Scientist: The target's only tryptophan lies in a helix, with acidic residues close by in the sequence. The target is a phage gp6-like head-tail connector protein from Bacillales, perhaps one domain of it, and the binder is a nanobody. These are the starting sequences.
Target: MELETLKKHLKVSHSMEDDVIKDYYDWAEAEIKDSVSTSPTRNESFFKDNKIYERACVMLTAHYFEQRIAYSDVQLSEVNDSVTSAIQKLRGSYYES
Starting binder: QVQLQESGGGLVQAGGSLRLSCAVSGIPSNDYSLYWYRQAPGKQRELVAIILPSGGTHYADSAKGRFTISRDNTKNTVYLQMDNLKPEDTAVYYCNAFDGVRFYWGQGTQVTVSS

Structure prediction before any mutation:
């Protein structure tokens, strides 16, 4: 996903955190793919142009980004039903896409 | 029922090393991703390192080349080896596990690096 599109989803209009946002998206991609399959021969083309995958990655990136505002004794634990639901949908279709 | 317990924090001189541990119970080994976050005084919390169930690892730029995340499946424990520590590494370090459904947090361990 292009950075400017990702920033629109995150509602970020400045460029001061572009490197962090790029890193968090790459980490989200790795996490979502691993949640679907841990196989060393994982079908990478399954994720290409996959809107459910892209949405899951954006939502998880937003979760990472929101952890930055957590206070010392309060943590944001709710990556929620949308990410979990997307992972379950991706798992269900993985073998046939 | 899921519990994460960090250990290995403390006071260390600049240039020194520490190994943080995150002992996980309630989730089978390799069924979760393990994240290390840190929060320095007056700073936003930042993601430092990840180890995936597949064994894949990722690092923040501030940690690359100095920190190593690893997993011991027999102990269900994830480590963060921190070398060549700098005063800027002073923070509370949190482990955070993701099992594909929920994130679980530890209580944090203090790392203080003196000059």
């Amino acid at each position: 996903m292009e950075l400017e599109t990702l920033k629109k989803h995150l509602k970020v209009s400045h460029s001061m955190e572009d490197d962090v946002i790029k890193d968090y998206y790459d980490w989200a991609e790795a996490e979502i793919k691993d949640s679907v399959s841990t196989s060393p021969t994982r079908n990478e083309s399954f994720f290409k142009d996959n809107k459910i995958y892209e949405r899951a990655c954006v939502m998880l990136t937003a979760h990472y980004f929101e952890q930055r505002i957590a206070y010392s004794d309060v943590q944001l634990s709710e990556v929620n039903d949308s990410v979990t639901s997307a992972i379950q949908k991706l798992r269900g279709s993985y073998y046939e896409s | 029922q899921v519990q994460l317990q960090e250990s290995g924090g403390g006071l260390v001189q600049a240039g020194g090393s520490l190994r943080l541990s995150c002992a996980v119970s309630g989730i089978p080994s390799n069924d979760y991703s393990l994240y290390w976050y840190r929060q320095a005084p007056g700073k936003q919390r930042e993601l430092v390192a990840i180890i995936l169930p597949s064994g894949g690892t990722h690092y923040a730029d501030s940690a690359k080349g100095r920190f190593t995340i690893s997993r011991d499946n027999t102990k269900n424990t994830v480590y963060l080896q921190m070398d060549n520590l700098k005063p800027e590494d002073t923070a509370v370090y949190y482990c955070n596990a993701f099992d594909g459904v929920r994130f679980y947090w530890g209580q944090g361990t203090q790392v203080t690096v003196s000059s």
How does the binder meet that tryptophan?

Colleague: Binder Leu47, Ile50 and His58 all rest against it; it is target Trp27. Next to it, binder Ser33 and Tyr35 hydrogen-bond to target Glu31, and Ser54 to target Asp34. Farther along, binder Phe98, Val101 and Phe103 cover a more greasy stretch. Both the structures and the binding effects we discuss are computed predictions; nobody has measured them.

Scientist: The starting design is the incumbent, then. Gain, loss or no change from Y35P/H58Y/F98N/G100F?

Colleague: A predicted loss, so the incumbent stays. Tyr35 hydrogen-bonds to target Glu31 and Tyr64, while Pro35 only grazes Tyr64. Phe98 lies on Glu31 and Ile87, and Asn98 touches that area weakly. Phe100 does gain contact with Glu31, Ser35 and Ile87, and Tyr58 keeps histidine's contacts with Trp27 and Ala30. Proline has no side-chain hydroxyl to replace tyrosine's, which may contribute, but four swaps together can't be ranked.

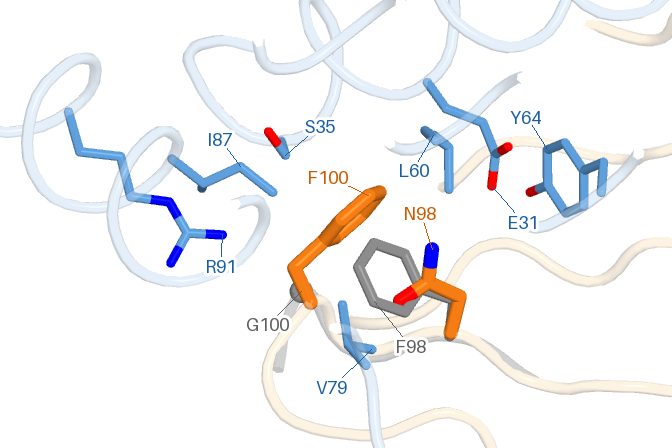
G100F and F98N, with the old side chains in gray, the new ones in orange and target residues Glu31, Ser35, Leu60, Tyr64, Val79, Ile87 and Arg91 in blue. The close-ups each come from a single predicted structure, whose polar contacts are dashed; some don't hold up in repeat predictions, and the text doesn't count them.

Scientist: Is binding to the target enhanced by the S33F/S54N variant?

Colleague: No, it is predicted to be greatly diminished, and the incumbent stays. Ser33 hydrogen-bonds to Glu31. Ser54 bonds to Asp34 through both backbone and side chain, and rests on Thr38. The model can't place the variant reliably, so there are no new contacts to read, and the two swaps can't be separated.

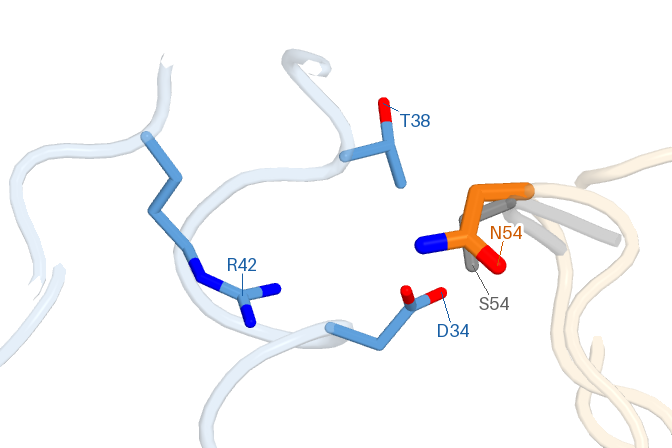
S54N laid onto the earlier design's pose, with target residues Asp34, Thr38 and Arg42.

Scientist: Does S33Y, alone, confer improved recognition of the target?

Colleague: No, recognition is predicted to worsen sharply, and the incumbent stays. Tyrosine still has a hydroxyl, like the serine that bonds to Glu31, but it is much larger. My inference is that the site has little room for that bulk. Again the model gives no dependable placement, so the contacts can't confirm it.

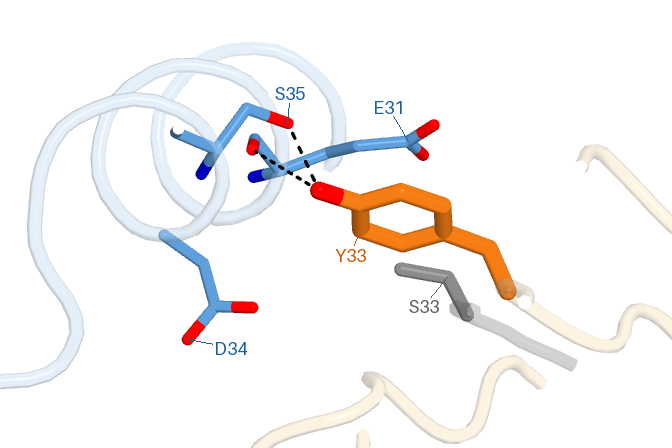
S33Y, with target residues Glu31, Asp34 and Ser35.

Scientist: What would you expect if H58R were applied to the binder and then tested against the target?

Colleague: Expect stronger binding, probably; this design becomes the incumbent. His58 rests on Trp27 and Ala30. Arg58 gives up Ala30, keeps Trp27 and forms a salt bridge with target Asp26. A positive side chain beside an acidic one is a likely reason for the gain.

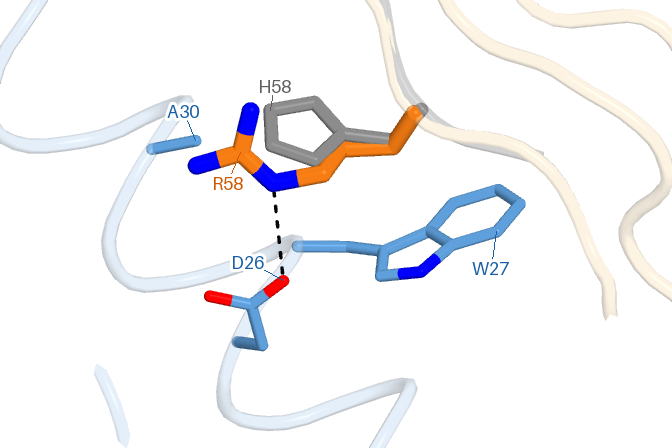
H58R, with target residues Asp26, Trp27 and Ala30.

Scientist: Report the expected binding outcome of S33N/Y35S/L52E/Y59E relative to the incumbent.

Colleague: Likely much impaired, so the Arg58 design stays. The swaps put at risk Ser33's bond to Glu31, Tyr35's bonds to Glu31 and Tyr64, and Leu52's contact with Ala30, Glu31 and Asp34. Tyr59 makes only slight contact with Trp27. No trustworthy pose shows what replaces them. Glu52 would bring negative charge towards Glu31 and Asp34, which plausibly hurts, though the other swaps may matter as much.

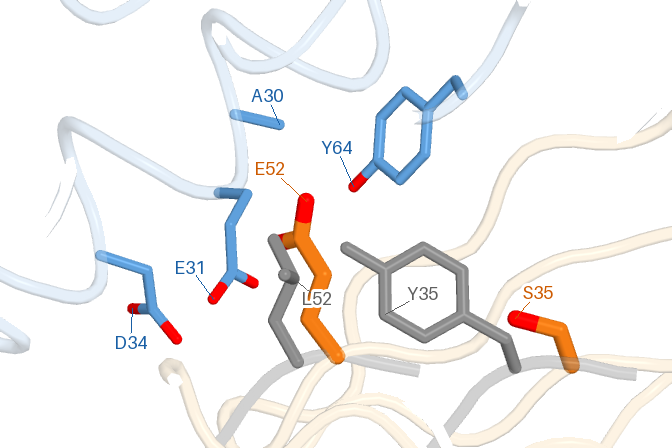
L52E and Y35S, with target residues Ala30, Glu31, Asp34 and Tyr64.

Scientist: Gain, loss or no change from S33R/Y59F?

Colleague: A large predicted loss, and the incumbent stays. On charge alone, arginine might seem to suit Glu31 better than serine does. The prediction disagrees, and arginine's size may be the problem. The binding pose is uncertain once more, and Y59F came along with it, so that remains a guess.

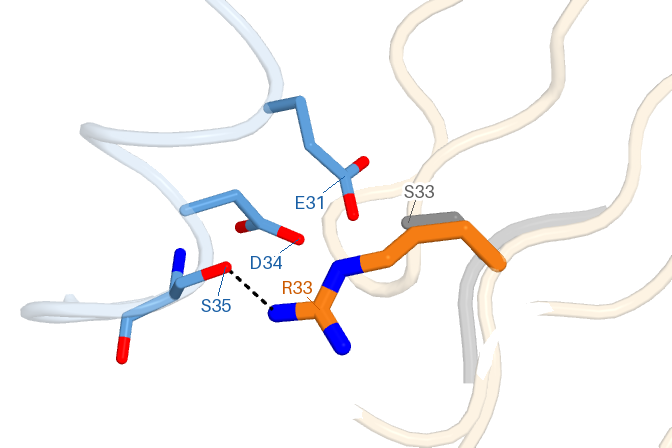
S33R, with target residues Glu31, Asp34 and Ser35.

Scientist: Is binding to the target enhanced by the L34M/L52Y/P53R/R102A variant?

Colleague: Yes, it is predicted to be enhanced, and this design becomes the incumbent. Tyr52 keeps leucine's contacts with Ala30, Glu31 and Asp34, and its side chain adds a hydrogen bond to the backbone of Trp27. Pro53 hardly meets the target, whereas Arg53 forms a salt bridge with Asp34, bonds to the backbone of Asp34 and Ser35, and rests on Thr38, despite sitting near the like-charged Arg91. Ala102 gives up arginine's salt bridge with target Glu78. Residue 34 has no steady contact with the target in either form. The new polar contacts may outweigh the lost one, but the credit belongs to the group.

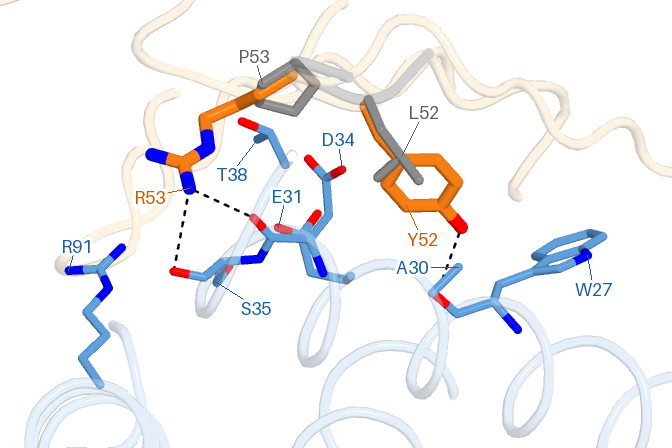
L52Y and P53R, with target residues Trp27, Ala30, Glu31, Asp34, Ser35, Thr38 and Arg91.

Scientist: Does R53Y confer improved recognition of the target?

Colleague: No, recognition is predicted to worsen, and the incumbent stays. Tyr53 keeps the backbone hydrogen bond to Asp34 and lies against Asp34 and Ser35. It loses arginine's salt bridge, its side-chain bonds and its contact with Thr38. Tyrosine is uncharged, so it can't pair with Asp34 as arginine does, and that probably costs more than is gained by moving a positive charge away from Arg91.

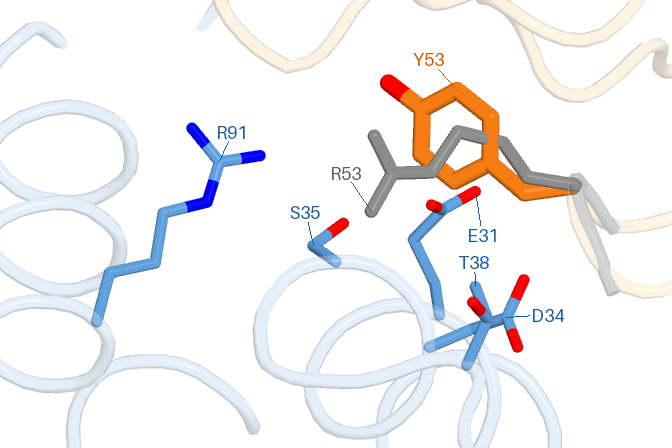
R53Y, with target residues Glu31, Asp34, Ser35, Thr38 and Arg91.

Scientist: What would you expect if Y52W/Y59V were applied to the binder and then tested against the target?

Colleague: Expect weaker binding, likely; the incumbent stays. Trp52 still covers Ala30, Glu31 and Asp34 and adds contact with Trp27, but tyrosine's hydrogen bond to the backbone of Trp27 goes. So does Arg58's salt bridge with Asp26. Residue 59 touches Trp27 only faintly before and after. More aromatic surface apparently doesn't make up for the lost polar contacts, though the swaps were not tried apart.

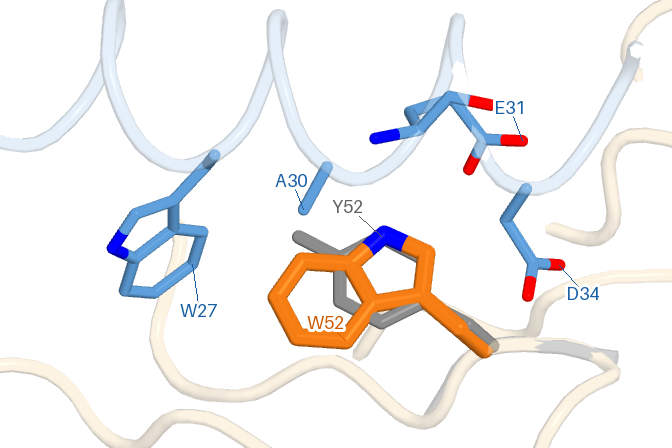
Y52W, with target residues Trp27, Ala30, Glu31 and Asp34.

Scientist: Report the expected binding outcome of R58Y relative to the incumbent.

Colleague: Likely impaired, so the incumbent stays. Tyr58 remains on Trp27 and finds a hydrogen bond to target Asp23, but the salt bridge with Asp26 is gone. The likely reason is that a neutral side chain is a poorer match for this acidic patch. Contacts elsewhere shift too, some gained and some lost, so position 58 may not be the whole story.

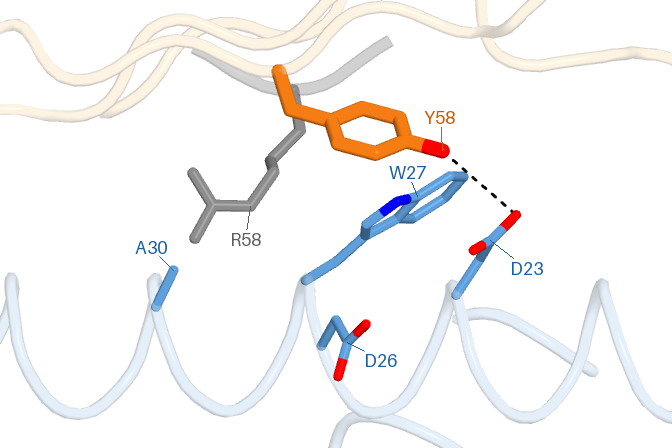
R58Y, with target residues Asp23, Asp26, Trp27 and Ala30.

Scientist: Gain, loss or no change from Y52N?

Colleague: A large predicted loss, and the incumbent stays. Asn52 touches only Asp34. The contacts with Ala30 and Glu31 disappear, along with the bond to the backbone of Trp27. Asparagine is smaller and more polar than tyrosine, so it probably covers this surface poorly.

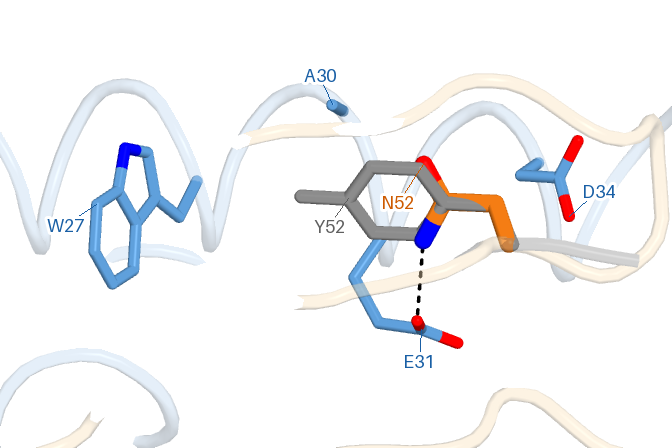
Y52N, with target residues Trp27, Ala30, Glu31 and Asp34.

Scientist: Is binding to the target enhanced by the Y52E variant?

Colleague: No, it is predicted to be greatly diminished, and the incumbent stays. Glu52 also keeps only Asp34, and here two negative charges sit close together, which is probably unfavorable. Arg58's salt bridge with Asp26 is lost as well.

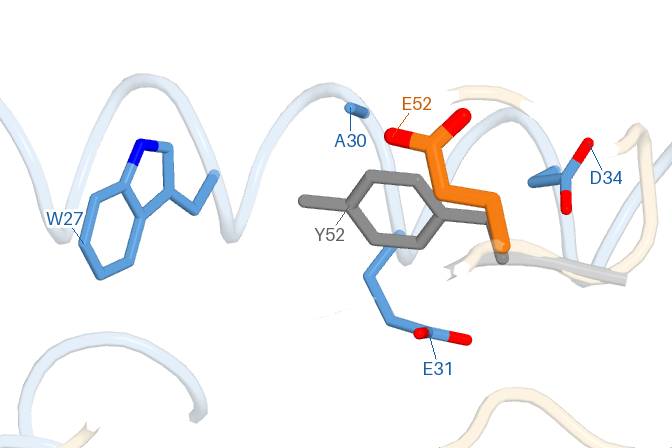
Y52E, with target residues Trp27, Ala30, Glu31 and Asp34.

Scientist: Does Y52V/F103W confer improved recognition of the target?

Colleague: Yes, recognition is predicted to improve, and this design becomes the incumbent. Val52 is smaller; it keeps Ala30 and Asp34 but drops Glu31 and the bond to the backbone of Trp27. Phe103 lies on Leu60, His63 and Val79. Trp103 hydrogen-bonds to His63 and covers Asn80, Val83 and Thr84 too. Tryptophan's larger aromatic surface and its ability to hydrogen-bond fit the gain, but this pair doesn't show how much either swap contributes.

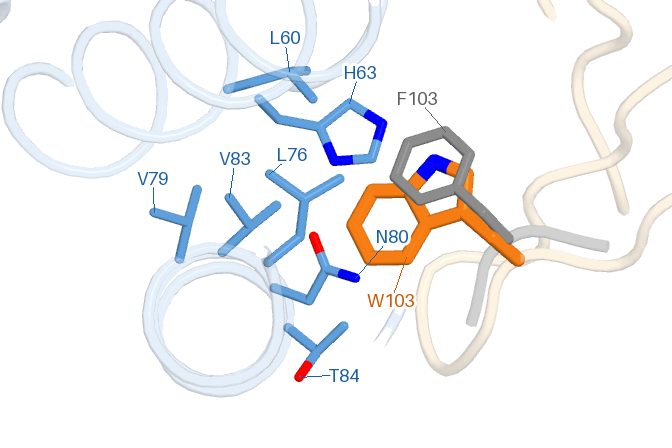
F103W, with target residues Leu60, His63, Leu76, Val79, Asn80, Val83 and Thr84.

Scientist: What would you expect if W103Y were applied to the binder and then tested against the target?

Colleague: Expect much weaker binding, likely; the incumbent stays. Tyr103 rests on His63 and Val79, losing the hydrogen bond to His63 and the contacts with Asn80, Val83 and Thr84. The smaller ring probably covers too little here. As a lone swap, this ties the loss to position 103.

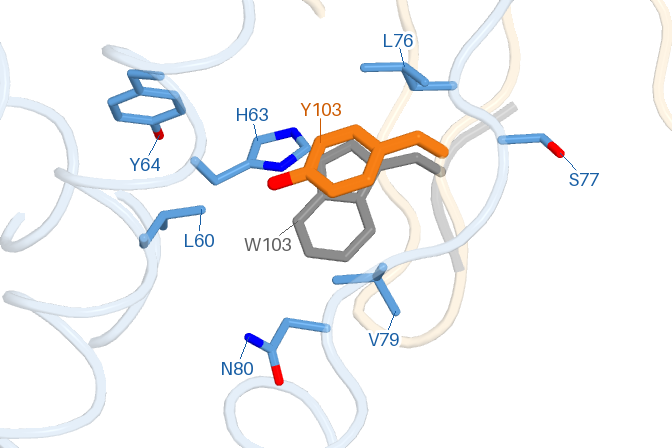
W103Y, with target residues Leu60, His63, Tyr64, Leu76, Ser77, Val79 and Asn80.

Scientist: Report the expected binding outcome of Y35V/R53H/G100R/W103Y relative to the incumbent.

Colleague: Likely much impaired, so the incumbent stays. Val35 has no steady contact in place of tyrosine's bonds to Glu31 and Tyr64, and Tyr103 is left with only Val79. His53 still bonds to Asp34 but leaves Thr38. Arg100 gains bonds to the backbone of Ser35 and Gln88, yet sits near the like-charged Arg91. W103Y is costly alone, so it probably contributes; the other shares are unknown.

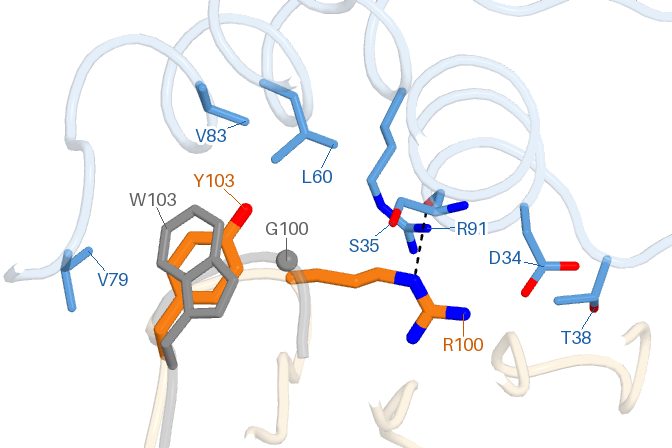
W103Y and G100R, with target residues Asp34, Ser35, Thr38, Leu60, Val79, Val83 and Arg91.

Scientist: Gain, loss or no change from S33A/V52L/R58H/W103F?

Colleague: A large predicted loss, and the incumbent stays. Ala33 can't make serine's side-chain hydrogen bond to Glu31, and His58 keeps Trp27 but loses the salt bridge with Asp26. Phe103 loses the bond to His63 and the contacts with Val83 and Thr84. Leu52 actually regains Glu31. Losing several polar contacts at once is a plausible cause, with no way to divide the blame.

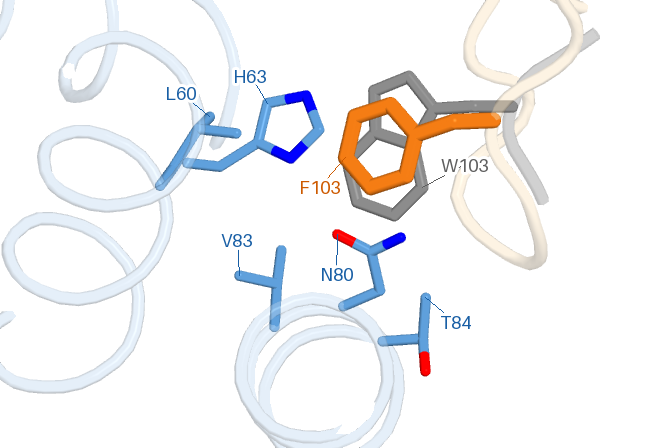
W103F, with target residues Leu60, His63, Asn80, Val83 and Thr84.

Scientist: That completes the series. Which design ends up best?

Colleague: The one carrying Y52V/F103W on top of the earlier accepted swaps. It is predicted to bind far better than the starting design, from which it differs by L34M, L52V, P53R, H58R, R102A and F103W.
Final binder: QVQLQESGGGLVQAGGSLRLSCAVSGIPSNDYSMYWYRQAPGKQRELVAIIVRSGGTRYADSAKGRFTISRDNTKNTVYLQMDNLKPEDTAVYYCNAFDGVAWYWGQGTQVTVSS

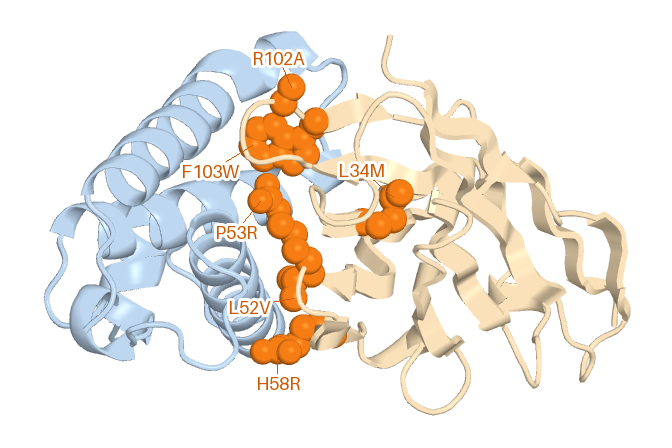
The whole final complex, with the target in pale blue, the binder in pale orange and the side chains that differ from the start as orange spheres.

Scientist: So what does this target want from a binder?

Colleague: The predictions favor arginine at 58, resting on Trp27 and paired with Asp26; it beats both histidine and tyrosine in lone swaps. They favor arginine over tyrosine at 53, near Asp34, though its advantage over proline was seen only within a group. At 103 they favor tryptophan, which reaches His63, Asn80, Val83 and Thr84. Tyrosine there is clearly worse alone, while phenylalanine was never compared in isolation.

At 33, keep the small serine facing Glu31: tyrosine fails alone, and every other replacement fell in company. Tyr35, which bonds to Glu31 and Tyr64, also looks worth keeping, though it was never changed alone. Position 52 wants a side chain that covers Ala30 without adding negative charge. Tyrosine and valine both appear in improved designs, whereas asparagine and glutamate are poor by themselves.

Above all, avoid acidic side chains facing Glu31 and Asp34, bulk at 33, and trading the charge at 58 for a neutral ring. Whether any of these designs really binds is still unknown.